Side-chain edits on a minibinder against a Tomitella YbaB/EbfC protein

This site on a YbaB/EbfC DNA-binding family protein from Tomitella poses a mixed chemical problem. A strand edge offers backbone hydrogen bonds, charged side chains lie along it, and the neighboring helices present leucine, valine and phenylalanine among glycines. A binder has to cover the nonpolar surface while keeping the polar groups satisfied. All structures and binding effects here are model predictions, and experiments might show something different.

Target sequence: MADQGMTVESGDGMAAAVESAWTQVERLRGCAEQMRAAVGTGSSADGSVEAEVDGLGMPAALRLHEEVRALRGPELGARVVEAFAAASHDLARRHRAVQVELGLA

Starting minibinder, 84 residues: MSDEEAERFARLPEFVEPSPDGDDPWVEIRLRPGVSIEDLAAAFSGLDPRDLLDDLIRLVALAKDSRRGRRAAAEAVARMLRRR

Modelled complex:
């Protein structure tokens, strides 16, 4: 029924190429926006510290659980590093998933 | 500590949320943009976690009382993190 389409080769090649390029630019922009909106979360191995990073990978939040009472200061510092490393890893996974979903990975 | 370093630490806490009462209580610290993981780890390494958690729970109670209390609690957290 709808087999009336003109082929791209039939003289509209420049307009089709520009339209295709614009579509890819918009897809890339949408990917970047989704990646910036993503949030990465993670926890230290013992679960005592949770961390959140924003879509740029910057620290955004920490959660301290009761178990931190049993730690010494240097151990708490190590748990903070662990939690943010896990959060950064989670963000990278989410970024990769966005790229794959949009056909850019 | 340099003035720039002090200003960076003074920007760490933006908001402290009360923990839910229950079997697994916790305290959340919202962080201002520009803080680094290295600086956070160093600051927390120099603190006593029991004193920190007790102080944070008390400061959360103050923050629930008023907007002035919330600001005071955020400033208190920043001071605790700066002292090391």
């Amino acid at each position: 029924m709808a087999d009336q389409g003109m082929t791209v080769e039939s003289g509209d090649g420049m307009a089709a190429a520009v339209e295709s390029a614009w579509t890819q630019v918009e897809r890339l922009r949408g990917c970047a926006e989704q990646m910036r909106a993503a949030v990465g979360t993670g926890s230290s191995a013992d679960g005592s510290v949770e961390a959140e990073v924003d879509g740029l990978g910057m620290p955004a939040a920490l959660r301290l659980h009761e178990e931190v009472r049993a730690l010494r200061g240097p151990e708490l510092g190590a748990r903070v590093v662990e939690a943010f490393a896990a959060a950064s890893h989670d963000l990278a996974r989410r970024h990769r998933a966005v790229q794959v979903e949009l056909g850019l990975a | 500590m340099s003035d720039e370093e002090a200003e960076r630490f003074a920007r760490l806490p933006e908001f402290v949320e009360p923990s839910p009462d229950g079997d697994d209580p916790w305290v959340e610290i919202r962080l201002r943009p520009g803080v680094s993981i290295e600086d956070l780890a160093a600051a927390f390494s120099g603190l006593d976690p029991r004193d920190l958690l007790d102080d944070l729970i008390r400061l959360v109670a103050l923050a629930k009382d008023s907007r002035r209390g919330r600001r005071a609690a955020a400033e208190a957290v920043a001071r605790m993190l700066r002292r090391r």

In the starting model, binder residues Pro25 to Leu31, mostly its second strand, pair with the target backbone from Glu66 back to Ala60. The binder's second helix covers target Pro59, Leu62, Leu76, Val80 and Phe84, and its third helix meets the region around target Val68 and Arg69. Every edit is on the binder. Each variant is made from and compared with the running best, initially the starting design.

Phe44Arg+Ile57Met underperforms the starting design in silico by a wide margin. Phe44, on the binder's second helix, normally rests against target Leu62, Leu76 and Val80, while binder Ile57, on the third helix, only grazes target Arg69. The variant cannot be placed reliably on the target. Burying a charge among hydrocarbon side chains is a likely cause, though the methionine may contribute.

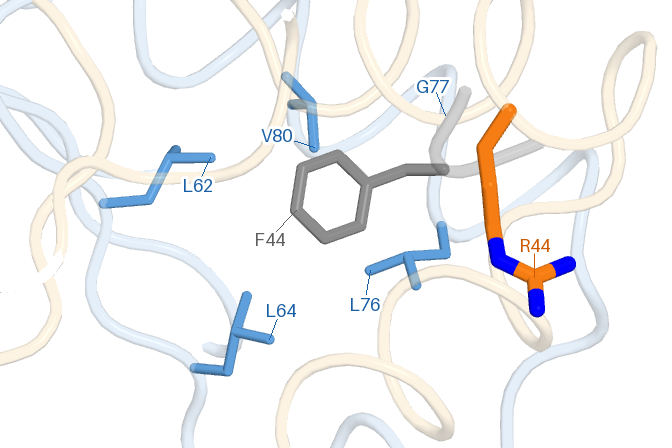
Phe44Arg, with the variant laid onto the earlier pose, showing the old side chain in gray, the new one in orange, and target Leu62, Leu64, Leu76, Gly77 and Val80 in blue. These views use one predicted model apiece and draw its polar contacts as dashes; the discussion ignores those that don't recur across predictions.

Phe44Tyr+Arg50Glu underperforms in silico. The pose shifts, and binder Tyr44 keeps no steady hold on the target. On the binder's third helix, position 50 trades contact with target Arg69 for target Gly73. The tyrosine hydroxyl may be unwelcome in the nonpolar patch, but its effect cannot be separated from the charge reversal.

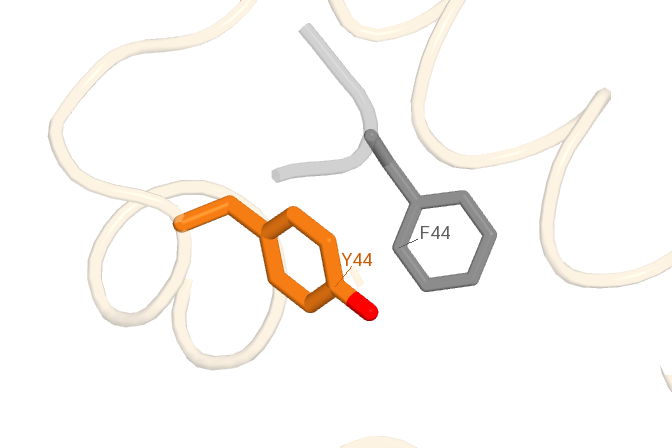
Phe44Tyr, with the old binder laid onto the new pose and no target residue near enough to draw.

With Ala41Thr+Pro49Trp, the design underperforms in silico. On the binder's second helix, Thr41 meets target Val81, which alanine only brushed. Binder Pro49, on the third helix, nestles among target Val68, Leu71, Arg72, Gly73 and Leu76, whereas tryptophan reaches target Leu64 and Leu76. The indole is probably too large for the niche that holds the compact proline ring.

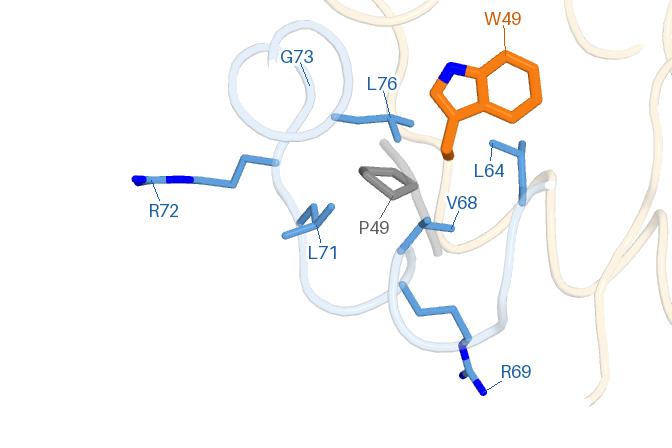
Pro49Trp among target Leu64, Val68, Leu71, Arg72, Gly73 and Leu76.

Asp24Tyr ties with the running best in silico. In the loop before the binder's pairing strand, Asp24 hydrogen-bonds to target His65 but sits near the like charge of target Glu67. Tyrosine makes no lasting contact, so losing an attraction and a repulsion together may cancel out. The starting design stays.

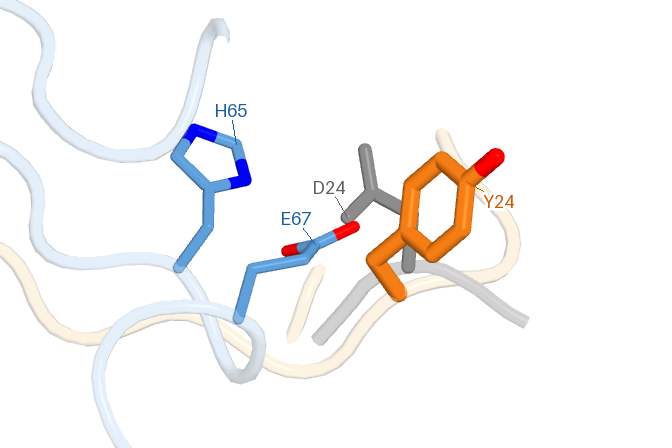
Asp24Tyr near target His65 and Glu67.

Val35Phe+Ile37Val outperforms the starting design in silico and becomes the running best. Binder loop position 35 only skims target Met58 and Pro59 with either side chain. On the binder's second helix, Val37 keeps isoleucine's contact with target Phe84 and adds target Val81. The shorter side chain may let the helix settle more snugly, but neither edit can be credited alone.

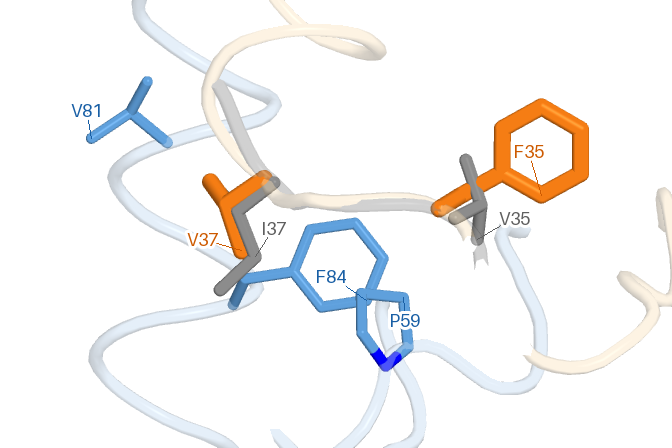
Ile37Val and Val35Phe with target Pro59, Val81 and Phe84.

Glu28Leu+Pro49Ala makes little difference in silico and is not kept. On the binder strand, Leu28 still lies against target Arg63 but gives up glutamate's salt bridge to it. Binder Ala49 retains only target Val68 from the proline's niche. Either these lost interactions matter little or the two edits offset each other.

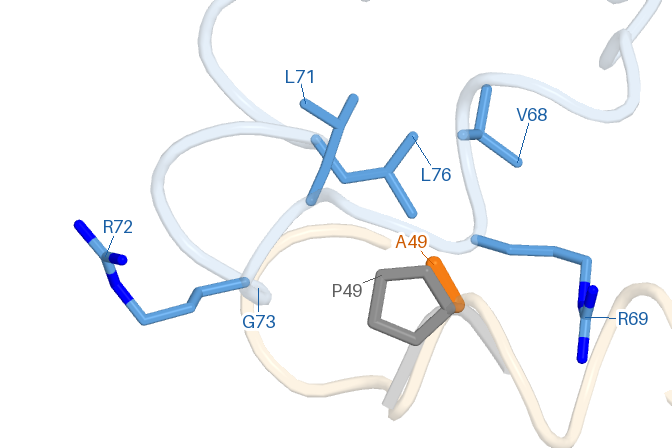
Pro49Ala beside target Val68, Leu71, Arg72, Gly73 and Leu76.

The variant Glu28Asp+Phe35Val underperforms in silico. Binder Asp28 preserves both the contact and the salt bridge with target Arg63, and binder position 35 remains at the fringe of target Met58 and Pro59. Elsewhere, binder Leu40 loses target Pro59, while binder Trp26 gains target Ser48 and Glu50. Contacts at the edited positions do not explain the decline. Binder Phe35 stays.

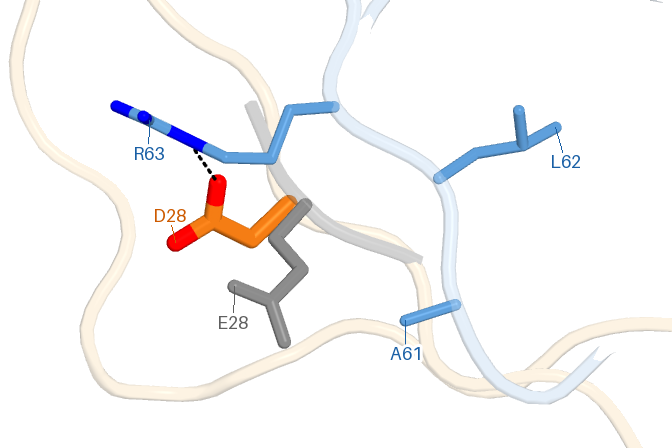
Glu28Asp alongside target Ala61, Leu62 and Arg63.

Ala41Leu+Ser45Met underperforms severely in silico. Both positions lie on the binder's second helix, where Ala41 sits against target Gly77 and binder Ser45 lightly touches target Gly73, Pro74 and Gly77. No dependable binding geometry emerges for the variant. Glycines let helices approach closely, so two larger side chains here plausibly wedge the surfaces apart.

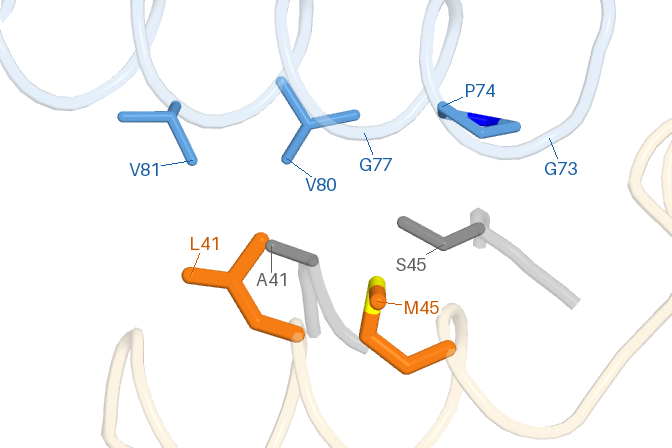
Ala41Leu and Ser45Met with target Gly73, Pro74, Gly77, Val80 and Val81.

Pro49Leu+Ile57Met also underperforms heavily in silico. Of the proline's partners, binder Leu49 keeps only target Leu76. Binder Met57 lacks isoleucine's faint contact with target Arg69, and binder Arg50 loses that residue too. As with tryptophan, excess bulk at position 49 is a reasonable suspect. However, Ile57Met now features in two large declines without being tested alone.

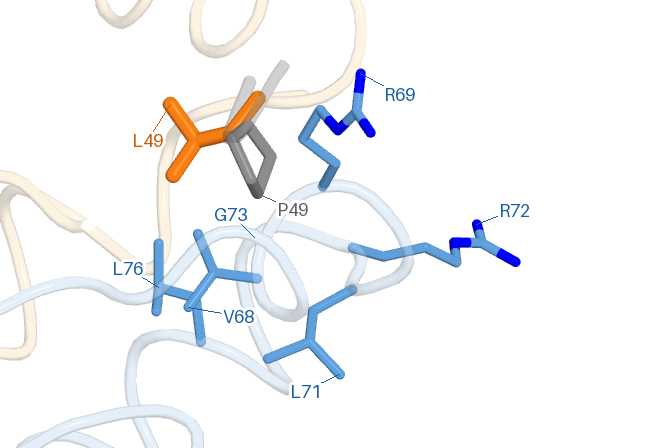
Pro49Leu with target Val68, Arg69, Leu71, Arg72, Gly73 and Leu76.

Leu53Phe outperforms the running best in silico and is carried forward. On the binder's third helix, leucine touches target Glu66, Val68 and Arg69. Phenylalanine keeps these and extends to target His65, suggesting that a broad ring covers this partly polar surface better. The gain comes even though binder Pro49 loses target Val68 and binder Arg50 approaches the like charge of target Arg69.

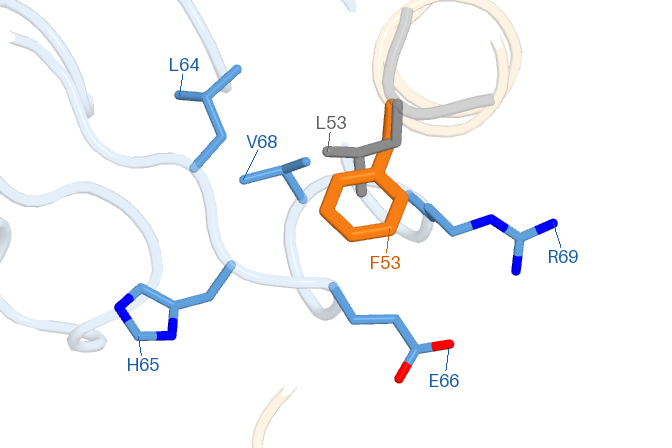
Leu53Phe against target Leu64, His65, Glu66, Val68 and Arg69.

Val37Ile comes out level in silico. Restoring isoleucine on the binder's second helix keeps target Phe84 and drops target Val81, so that extra contact appears to count for little here. This hints that binder Phe35 mattered in the earlier paired gain, although its sparse contacts do not show how. Binder Val37 is retained.

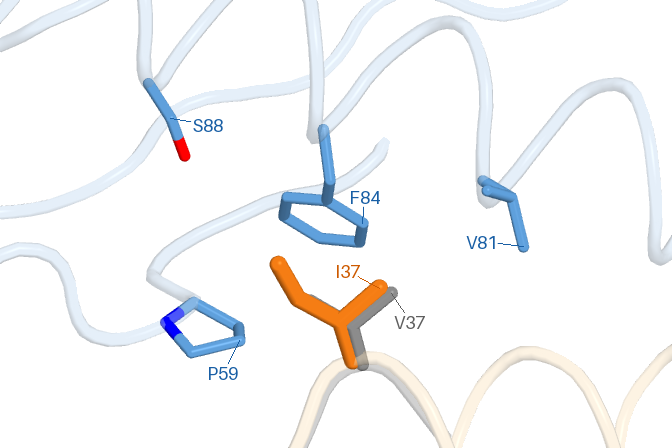
Val37Ile near target Pro59, Val81, Phe84 and Ser88.

Glu28Ile+Leu40Ile outperforms in silico, and both edits enter the running best. Binder Ile28 replaces the salt bridge to target Arg63 with nonpolar contact, while binder Ile40, on the second helix, touches target Pro59 and Phe84 as leucine did. Binder Trp26 gains target Glu50 and Leu64, and binder Val27 now leans on target Leu64, though binder Asp24 and Phe44 lose target His65 and Val80, respectively. Beta-branched isoleucine favors strand geometry and may improve the pairing, but the edits are not separated.

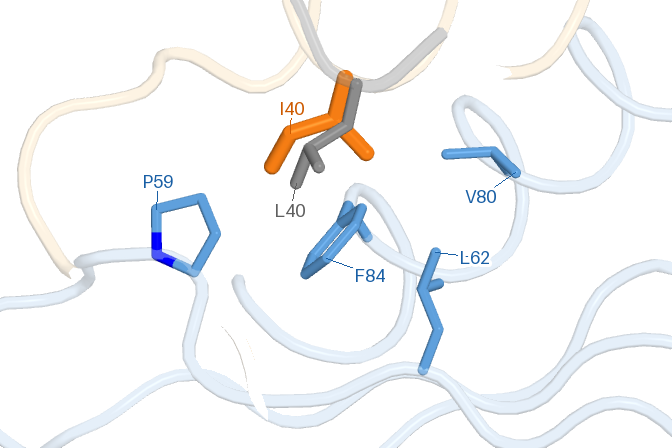
Leu40Ile with target Pro59, Leu62, Val80 and Phe84.

Ser45Asn+Leu52Phe underperforms the running best in silico. Binder Asn45 forms a hydrogen bond to the backbone of target Gly77, which serine only brushed. On the binder's third helix, Phe52 meets target Leu64 just as leucine did, but binder Val27 loses its packing against that residue and binder Pro49 loses target Val68. The larger ring may crowd its neighbors. Whatever the cause, the added hydrogen bond does not secure a gain.

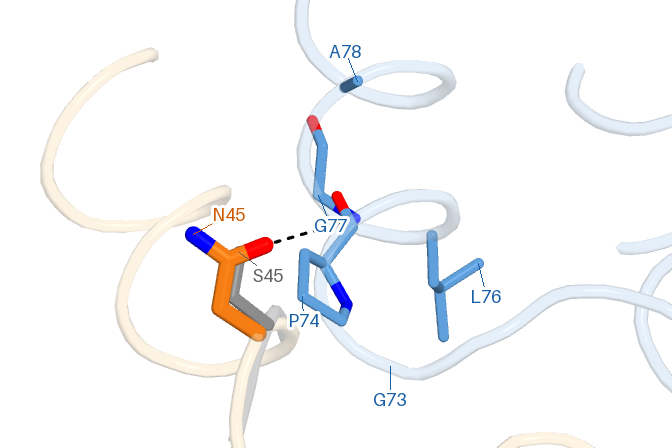
Ser45Asn beside target Gly73, Pro74, Leu76, Gly77 and Ala78.

Pro20Arg+Ser45Arg roughly matches the running best in silico and is set aside. Binder loop position 20 has no stable target contact before or after. Binder Arg45 lies against target Pro74, closer than serine did, and binder Ser19 gains a hydrogen bond to target Arg63. Position 45 can evidently hold a long side chain, which points toward Ala41Leu, without proof, as the trouble in Ala41Leu+Ser45Met.

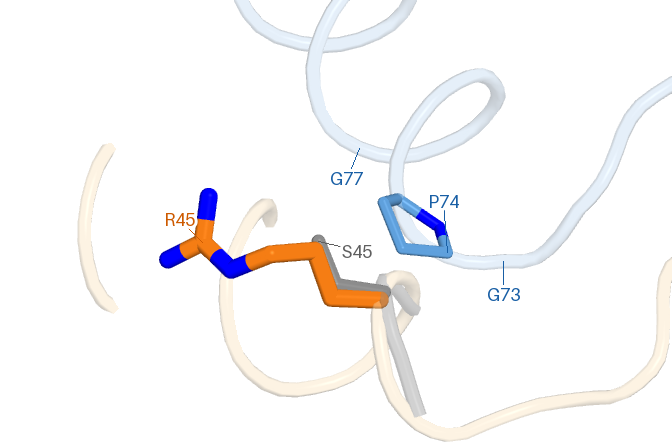
Ser45Arg near target Gly73, Pro74 and Gly77.

Val37Trp leaves performance in silico essentially unchanged. The tryptophan keeps target Phe84, gives up target Val81, and reaches target Pro59 and Ala85. Since valine, isoleucine and tryptophan fare alike, this spot on the binder's second helix seems to have room for nonpolar side chains of varied size. Valine stays.

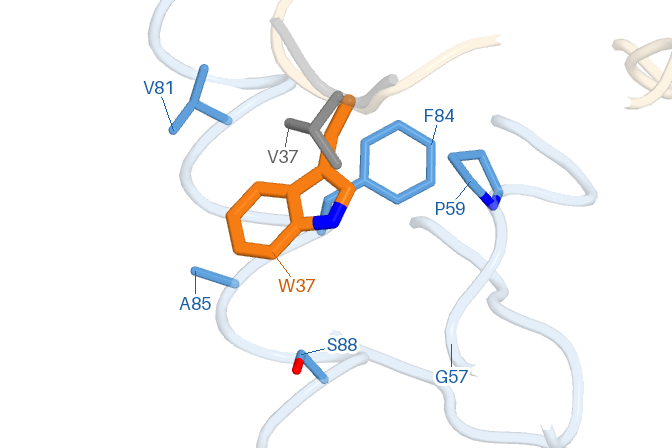
Val37Trp with target Pro59, Val81, Phe84 and Ala85.

Phe53Tyr performs on a par with the running best in silico and is not adopted. Both rings contact target His65, Glu66, Val68 and Arg69. These fairly polar surroundings probably accommodate a hydroxyl without rewarding it.

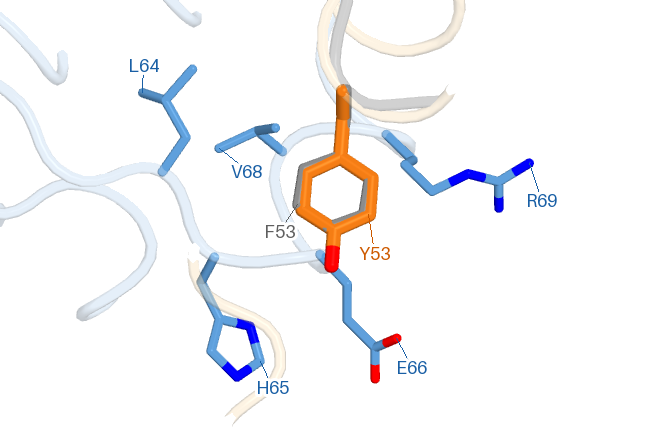
Phe53Tyr against target Leu64, His65, Glu66, Val68 and Arg69.

Arg30Asp underperforms sharply in silico. On the binder strand, Arg30 forms a salt bridge with target Glu52 and lies over target Ala61. Aspartate does neither and scarcely reaches target Ala60. Farther along, binder Val27 and Leu52 lose their packing against target Leu64. This single edit isolates the position, and the likely explanation is that a short acid replaces a long cation facing a target carboxylate.

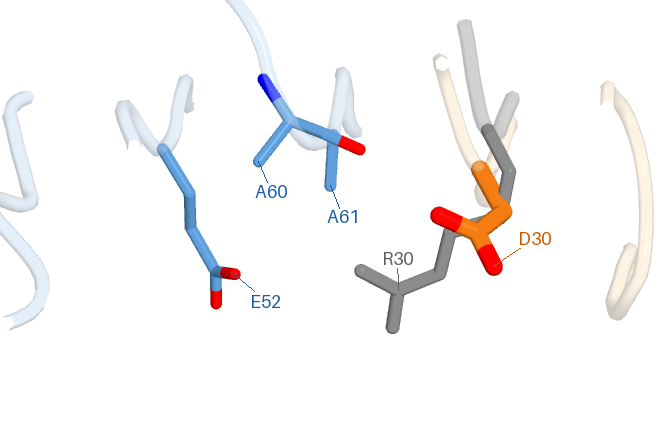
Arg30Asp with target Glu52, Ala60 and Ala61.

Phe53Ala holds about even in silico, so phenylalanine remains. Binder Ala53 keeps target Arg69 but loses target His65, Glu66 and Val68. Meanwhile, binder Leu56 picks up target Glu66 and binder Phe44 reaches target Leu64. Neighbors may compensate for the missing ring, but coverage alone cannot explain why phenylalanine beat leucine in an earlier background yet ties with alanine here.

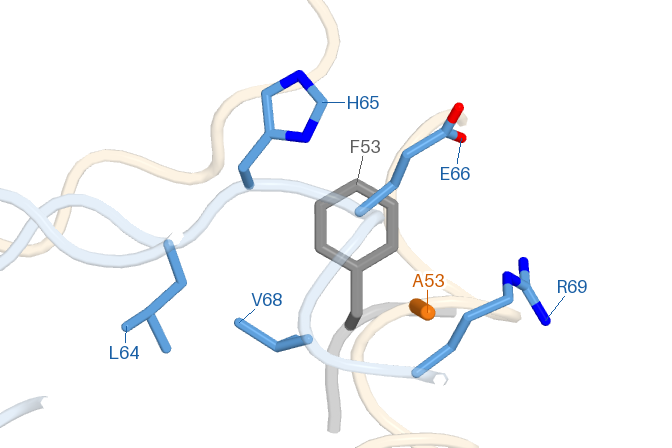
Phe53Ala near target Leu64, His65, Glu66, Val68 and Arg69.

The overall best design carries Glu28Ile+Val35Phe+Ile37Val+Leu40Ile+Leu53Phe. It far outperforms the starting design in silico, and its interface is predicted with confidence.

Final sequence: MSDEEAERFARLPEFVEPSPDGDDPWVIIRLRPGFSVEDIAAAFSGLDPRDLFDDLIRLVALAKDSRRGRRAAAEAVARMLRRR

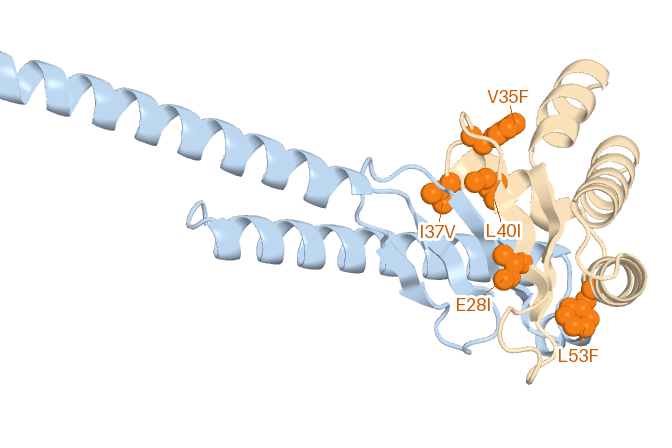
The whole final complex, with the target in pale blue, the binder in pale orange, and side chains that differ from the start as orange spheres.

The predictions favor a binder that extends the target's sheet, with binder Pro25, Val27, Ile29 and Leu31 making backbone hydrogen bonds to target Glu66, Leu64, Leu62 and Ala60. Along this strand, the clearest side-chain preference is for a long, positive residue at binder position 30, facing target Glu52. The salt bridge to target Arg63 appears dispensable, and the best design covers that residue with binder Trp26 and Ile28.

On the binder's helices, the favored pattern is a nonpolar Phe44 against target Leu62 and Leu76, an aliphatic residue at 40 against target Pro59 and Phe84, a small Ala41 opposite target Gly77, and a compact proline, or perhaps alanine, at 49. Binder position 37 accepts several nonpolar sizes. At binder position 53, phenylalanine is preferred to leucine, though tyrosine and alanine do about as well in the final background. Binder Phe35 accompanies a gain for reasons the contacts leave open.

The predictions argue most directly against aspartate at binder position 30. With less certainty, because these edits come in pairs, they disfavor a charge or hydroxyl at binder position 44, added bulk at 41, 49 or 52, and methionine at 57.